The target was YhcF, a GntR-family DNA-binding transcriptional regulator from Actinomycetes.

Target sequence: MRFVVDPARAEPLHEQIARQVRAAFEAGELRQGERLPPARELADALDVNMHTVLRGYQSLRDLGLVELRRGAGARIRTDARPVGVRLHELVDELRAEGARLGVSRADLARMVAGAEPPRP

Starting minibinder sequence: MESIEELFEKAIDAFDRGDEDAYKELAEEIKERLKEEGKKTAREILEYLDEKYEGDEEVYQVMFEIFVDDFEEEFEEYFREKKRRR

A model of the two together, with the target as the first chain:
């Protein structure tokens, strides 16, 4: 699996990393339970601050695609399922539009859910 | 009163044994202590943990998760400075 970053793009580097992990999973190049590269190794390979990779990995954990496991590092969750390229494209477009309009990711999530929060 | 270093070690232990409730409680306590003590202490804790846990991927992700709320800039600058020194 190869990662590349392009500092000239408007997309933040950590988002570029996160997007590539998600795409690799959807393409079957990265499988359920498979370990992501250690953040330091990836940061060295890409010549970026380790903070950038850690932030990308955190967003994948927040999305529920990646888990951090005791003794095993960051990995694709064993219960992760590919949702298809089209759905990912739509989510990426929604997030990009929200950024342009100043709508937070939290507000976007509420709009997508559209429903009353679950009861405790 | 436990030091922030001791709280971090306990949080890492809780994470290692899969005790999510203990981990979350300790992480919140660490965040509160870091906010009370400020940027200089946060930088000192980063340096301490980096030296003690060098190469431990899980610890670095725990560190990021705890620091990101209030001290992400300090975290980023610390590792930017470390990159330059290589």
């Amino acid at each position: 699996m190869r990662f590349v970053v392009d500092p000239a793009r408007a997309e933040p580097l950590h988002e570029q990393i996160a997007r590539q992990v998600r795409a690799a999973f959807e393409a079957g190049e990265l499988r359920q339970g498979e370990r992501l590269p250690p953040a330091r190794e990836l940061a060295d390979a890409l010549d970026v601050n380790m903070h950038t990779v850690l932030r990308g990995y955190q967003s994948l954990r927040d999305l529920g695609l990646v888990e951090l496991r005791r003794g095993a590092g960051a990995r694709i969750r064993t219960d992760a399922r590919p949702v298809g390229v089209r759905l990912h494209e739509l989510v990426d477009e929604l997030r990009a539009e929200g950024a342009r309009l100043g709508v937070s990711r939290a507000d976007l999530a509420r709009m997508v859910a559209g429903a009353e929060p679950p009861r405790p | 009163m436990e030091s922030i270093e001791e709280l971090f070690e306990k949080a890492i232990d809780a994470f290692d044994r899969g005790d999510e409730d203990a981990y979350k409680e300790l992480a919140e306590e660490i965040k509160e202590r870091l906010k009370e003590e400020g940027k200089k202490t946060a930088r000192e804790i980063l340096e301490y943990l980096d030296e003690k846990y060098e190469g431990d991927e899980e610890v670095y992700q725990v560190m990021f998760e705890i620091f990101v709320d209030d001290f992400e800039e300090e975290f980023e600058e610390y590792f930017r400075e470390k990159k330059r020194r290589r």

All structures and effects of sequence changes were predicted by computation, not measured.

## Variant 1

Predicted binding to the target was reduced after G18W/E65D, so the starting design was kept. In a binder loop, W18 only grazed target E67 and R69, as glycine had grazed R70. On helix 4, D65 kept the salt bridge to target R61 and added a hydrogen bond to Q58. These contacts did not explain the loss.

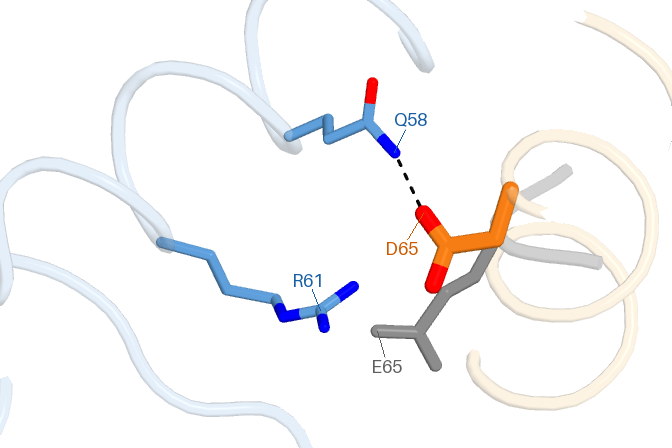
E65D beside target Q58 and R61, with the old side chain in gray, the new one in orange and target residues in blue. Throughout, dashed lines are the polar contacts of just the one model drawn; a bond that most other predictions lack is treated as absent in the text.

## Variant 2

The E54R/F75W/R80Q change seemed to hurt considerably. On binder helix 5, W75 lay against target H51 and L54 as phenylalanine had, while positions 54 and 80 made little contact before or after. Binder K83 lost its packing against target D47 and V48, suggesting that the larger ring may have shifted the helix.

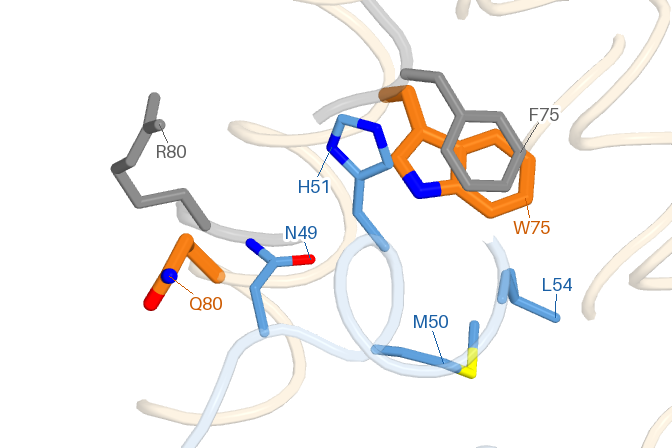
F75W and R80Q with target N49, M50, H51 and L54.

## Variant 3

Predicted binding by the F15V/E58F/E72K variant fell far short of that of the best design so far. V15 still touched target L68, but F58 gave up the glutamate's hydrogen bonds to the target backbone at G71, A72 and G73. K72 replaced a salt bridge to target R55 with a probably repulsive pairing of positive charges.

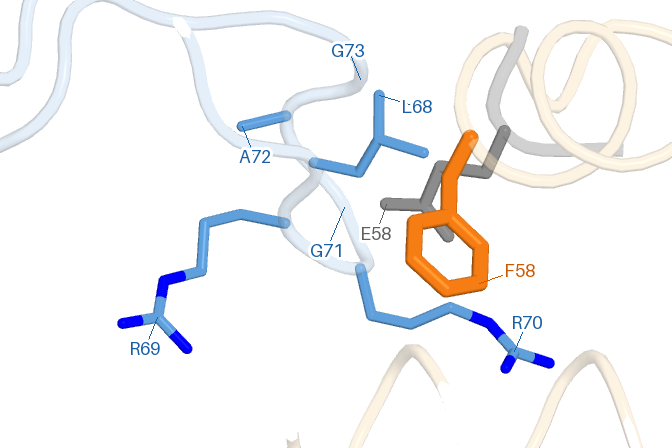
E58F with target residues L68 to G73.

## Variant 4

For A27V/E58M/E76D, the computed verdict was a gain, and all three swaps were carried forward. On helix 4, M58 also gave up the backbone hydrogen bonds, laying its flexible side chain along target L68, R69 and R70. On helix 5, the shorter D76 packed against and hydrogen-bonded to both target N49 and H51, where glutamate had bonded only to N49. V27 lay outside the interface. Elsewhere, binder D13 and D50 gained salt bridges to target R70 and R40, respectively.

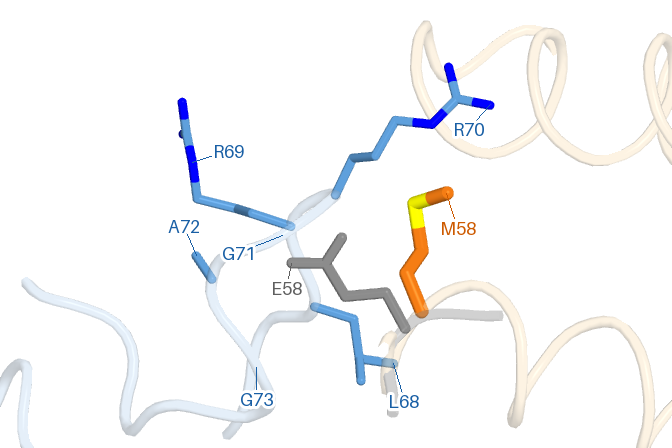
E58M with target residues L68 to G73.

## Variant 5

The model indicated that D16E/E57M/F64Y greatly weakened the interface. E16 gained a salt bridge to target R70, but M57 lost the hydrogen bond to the backbone of target A39. Y64 kept target H51 and R55 but lost L54 and Q58, perhaps because its hydroxyl suited this partly nonpolar site poorly.

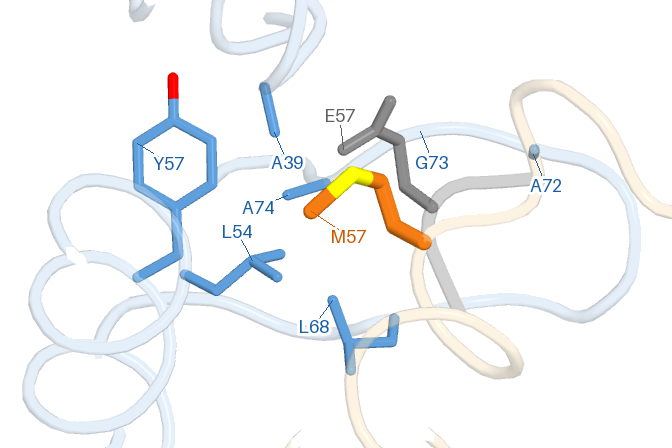
E57M with target residues including A39, L54, Y57 and G73.

## Variant 6

With I12Y/Q61F, predicted affinity was lower than for the best design so far. Y12 met target R70 more fully than isoleucine had. F61 spread over target L54, Y57, Q58 and L68 but lost glutamine's hydrogen bond to the L54 backbone. Binder E57 also lost its bond to target A39, which may have offset the added packing.

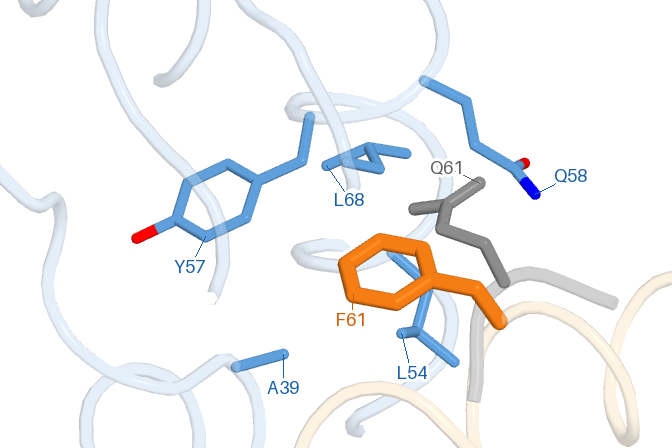
Q61F with target A39, L54, Y57, Q58 and L68.

## Variant 7

Predicted binding was sharply reduced after Q61T/E72A/F79D. The binder could not be placed reliably, so its new contacts were unknown. Previously, Q61 had touched target Q58 and L68, E72 had touched H51, and F79 had covered R40 and M50. Shortening all three side chains plausibly removed too much packing surface.

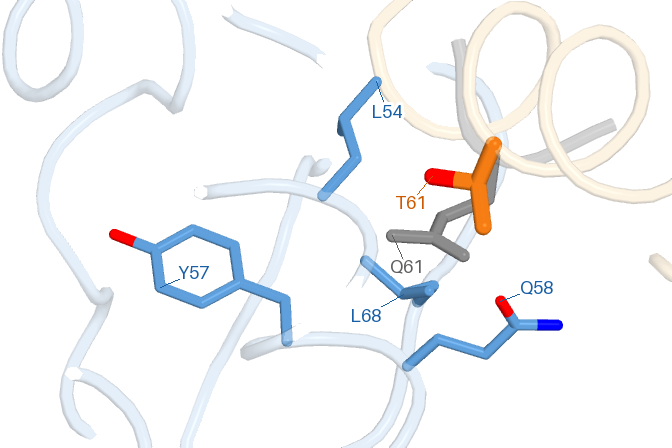
Q61T with target L54, Y57, Q58 and L68.

## Variant 8

The F64Y/F75T/F79P change appeared to hurt badly, again leaving no dependable complex. Together, the three phenylalanines had covered target R40 and the helical face from M50 to Q58. Threonine and proline offered much less nonpolar surface, and proline may also have disrupted binder helix 5.

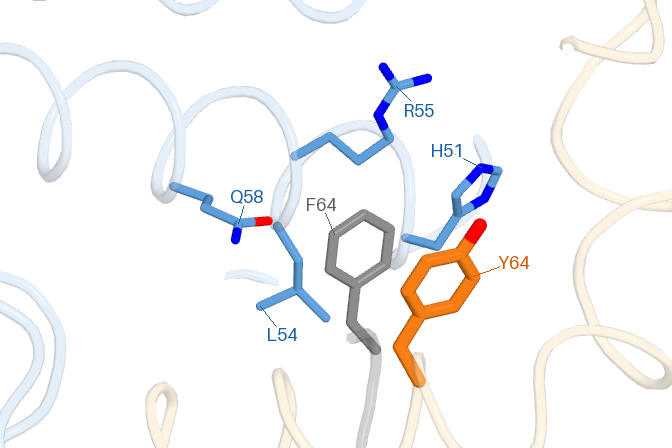
F64Y with target H51, L54, R55 and Q58.

## Variant 9

Modelled binding by the D16Y/E57K/F79Y variant lagged far behind that of the best design so far, and its position on the target was uncertain. Binder D16 had only brushed target R70, whereas F79 had rested on R40 and M50 and E57 had bonded to the A39 backbone. Lysine's inability to accept that hydrogen bond was one possible cause.

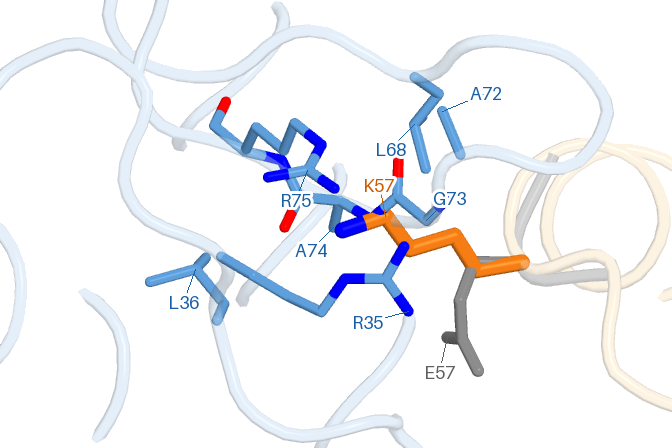
E57K, overlaid on the earlier design's pose, with target residues including R35, L36, G73 and R75.

## Variant 10

The computed verdict on D50E/F75W/D76E was a large loss. E50 preserved the salt bridge to target R40, but W75 lost target M50, and E76 lost the hydrogen bonds to target N49 and H51. Helix 5 apparently sat less well with these larger side chains.

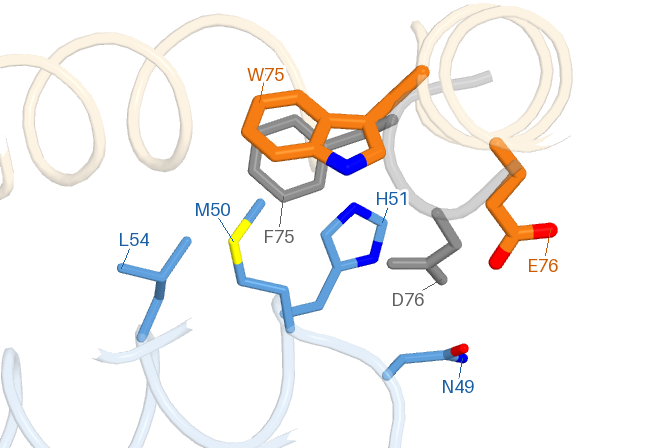
F75W and D76E with target N49, M50, H51 and L54.

## Variant 11

According to the model, E57L/F64N weakened the interface severely. L57 found packing around target Y57 and L68 but, like methionine, lost the bond to the A39 backbone. The small, polar N64 reached target H51 and L54 but no longer R55 or Q58. Either swap could have been responsible.

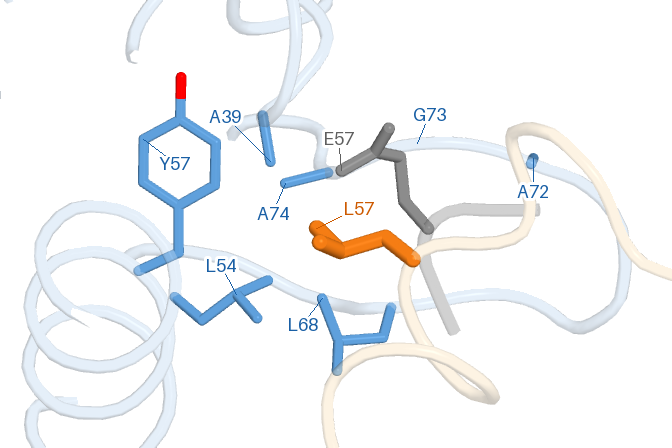
E57L with target residues including A39, Y57, L68 and A74.

## Variant 12

The D50Y/Q61L/F75H variant had much lower predicted affinity than the best design so far. Y50 forfeited the salt bridge from binder helix 3 to target R40. L61 touched target L54 and L68 without glutamine's hydrogen bond. The more polar H75 lost the phenylalanine's hold on target M50, H51 and L54, probably leaving that patch poorly covered.

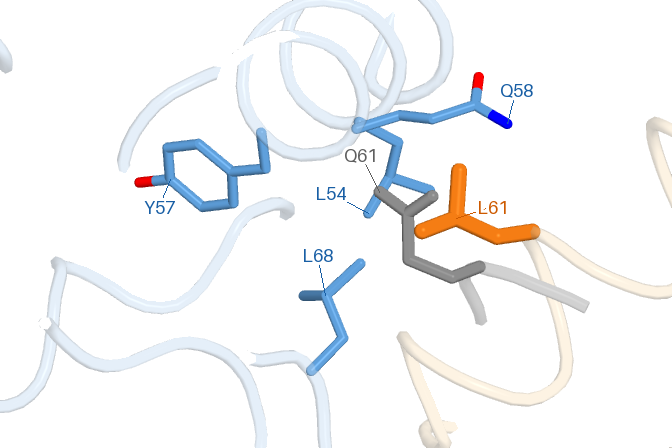
Q61L with target L54, Y57, Q58 and L68.

## Variant 13

Binding was predicted to decline after M58E/D76S. E58 regained a hydrogen bond to the backbone of target G71 but lost contact with R69. S76 still bonded to target N49, though no longer to H51. The salt bridges from binder D13 and D50 also disappeared, consistent with M58, D76 or both having supported the earlier gain.

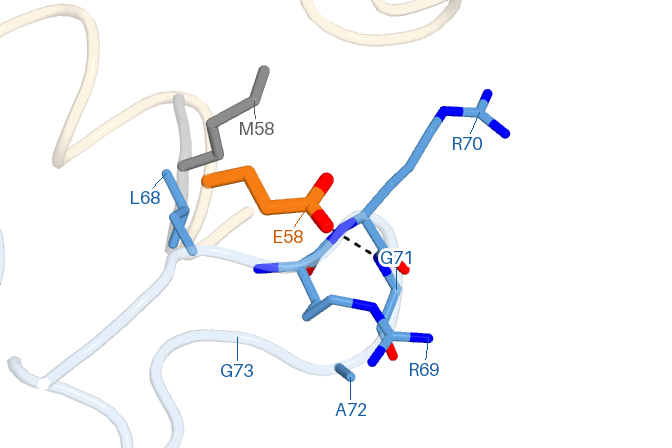
M58E with target residues L68 to G73.

## Variant 14

The E57D/E72M change seemed to help, and both swaps were retained. D57 kept the packing against target P38 and A39 and the hydrogen bond to the A39 backbone, while M72 lay against target H51 as glutamate had. Binder D16 gained a bond to the backbone of target R70. Such modest differences did not clearly explain the gain.

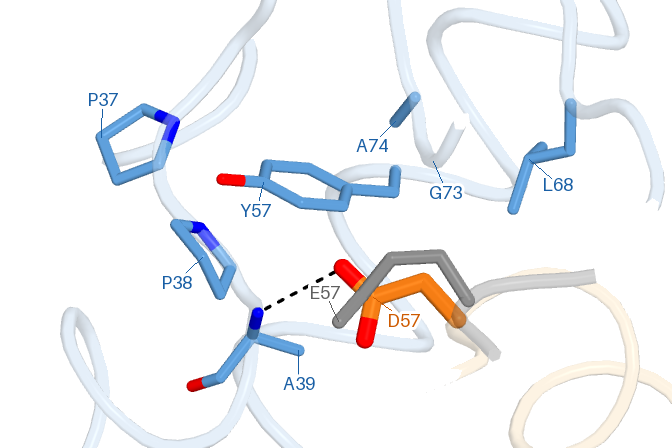
E57D with target residues including P37, P38, A39 and G73.

## Variant 15

Predicted binding by the Q61Y/F75Q variant trailed that of the best design so far by a wide margin. Y61 kept target Q58 and added L68, but Q75 lost target H51 and L54, and neighbouring binder D76 lost its bond to H51. Removing the ring at position 75 was the likelier cause.

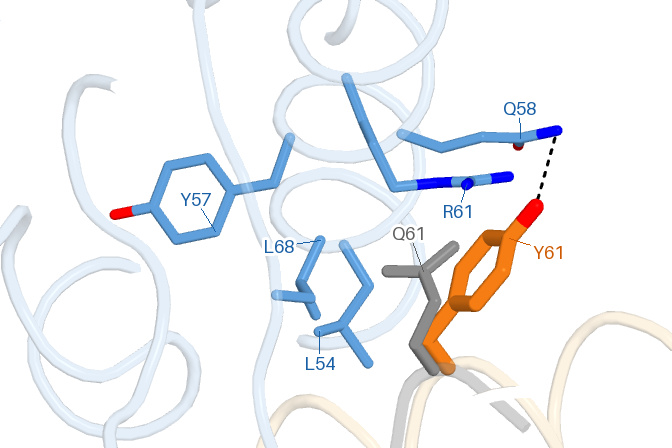
Q61Y with target L54, Y57, Q58, R61 and L68.

## Variant 16

For I45F/Q61Y/F64W, the prediction was a loss. Position 45 stayed clear of the target, and Y61 touched target L54 as well as Q58. However, W64 and binder F75 both lost contact with L54, suggesting that tryptophan was too bulky to preserve their shared fit.

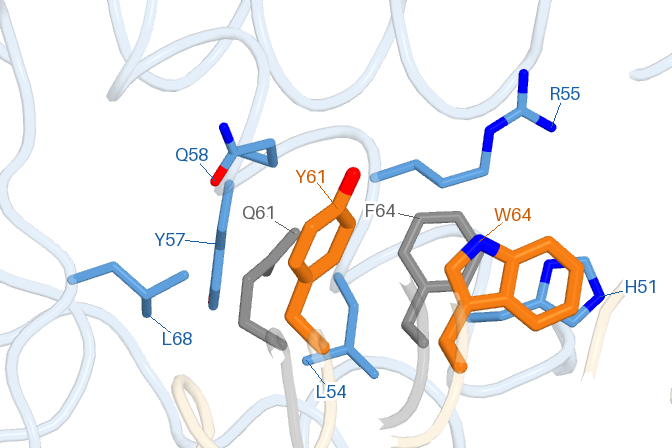
F64W and Q61Y with target residues including H51, L54, R55 and Q58.

## Variant 17

The model indicated that G18K/I30V/Q61Y strengthened the interface, and all three swaps were kept. K18 formed a salt bridge to target E67 where glycine had made no lasting contact. Y61 extended the packing from target Q58 to R61 and L68, this time with binder F64 and F75 both intact. V30 lay outside the interface, while binder E20 gained a salt bridge to target R61. No single swap could be credited.

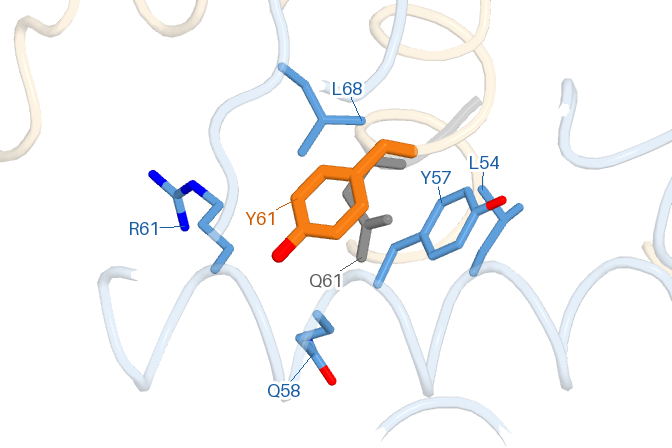
Q61Y with target L54, Y57, Q58, R61 and L68.

## The final design and the target's preferences

Variant 17 was the best overall and was predicted to bind far better than the starting design. It carried G18K/A27V/I30V/E57D/E58M/Q61Y/E72M/E76D.

Final sequence: MESIEELFEKAIDAFDRKDEDAYKELVEEVKERLKEEGKKTAREILEYLDEKYEGDDMVYYVMFEIFVDDFMEEFDEYFREKKRRR

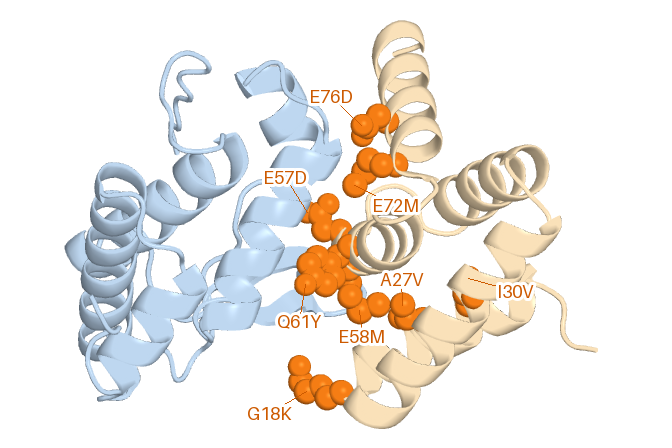
The final complex, with the target in pale blue, the binder in pale orange and side chains that differ from the start as orange spheres.

Because swaps were always combined, preferences at single positions remained inferences. The predictions favored phenylalanines at binder positions 64, 75 and 79, covering the target surface around M50, H51 and L54. Every variant that replaced one fared worse, even with another aromatic residue. Around this core they favored short acids, with D57 at the backbone of target A39 and D76 at target N49 and H51. Binder M58 and Y61 supplied packing around target L68, and M72 covered H51.

At the rim, the favored design matched charges, pairing binder D13, E20 and D50 with target R70, R61 and R40, and binder K18 with target E67. The predictions argued against nonpolar or positive residues at binder position 57, a positive charge at 72 near target R55, glutamate or serine at 76, and, most consistently, larger or more polar replacements for the three phenylalanines.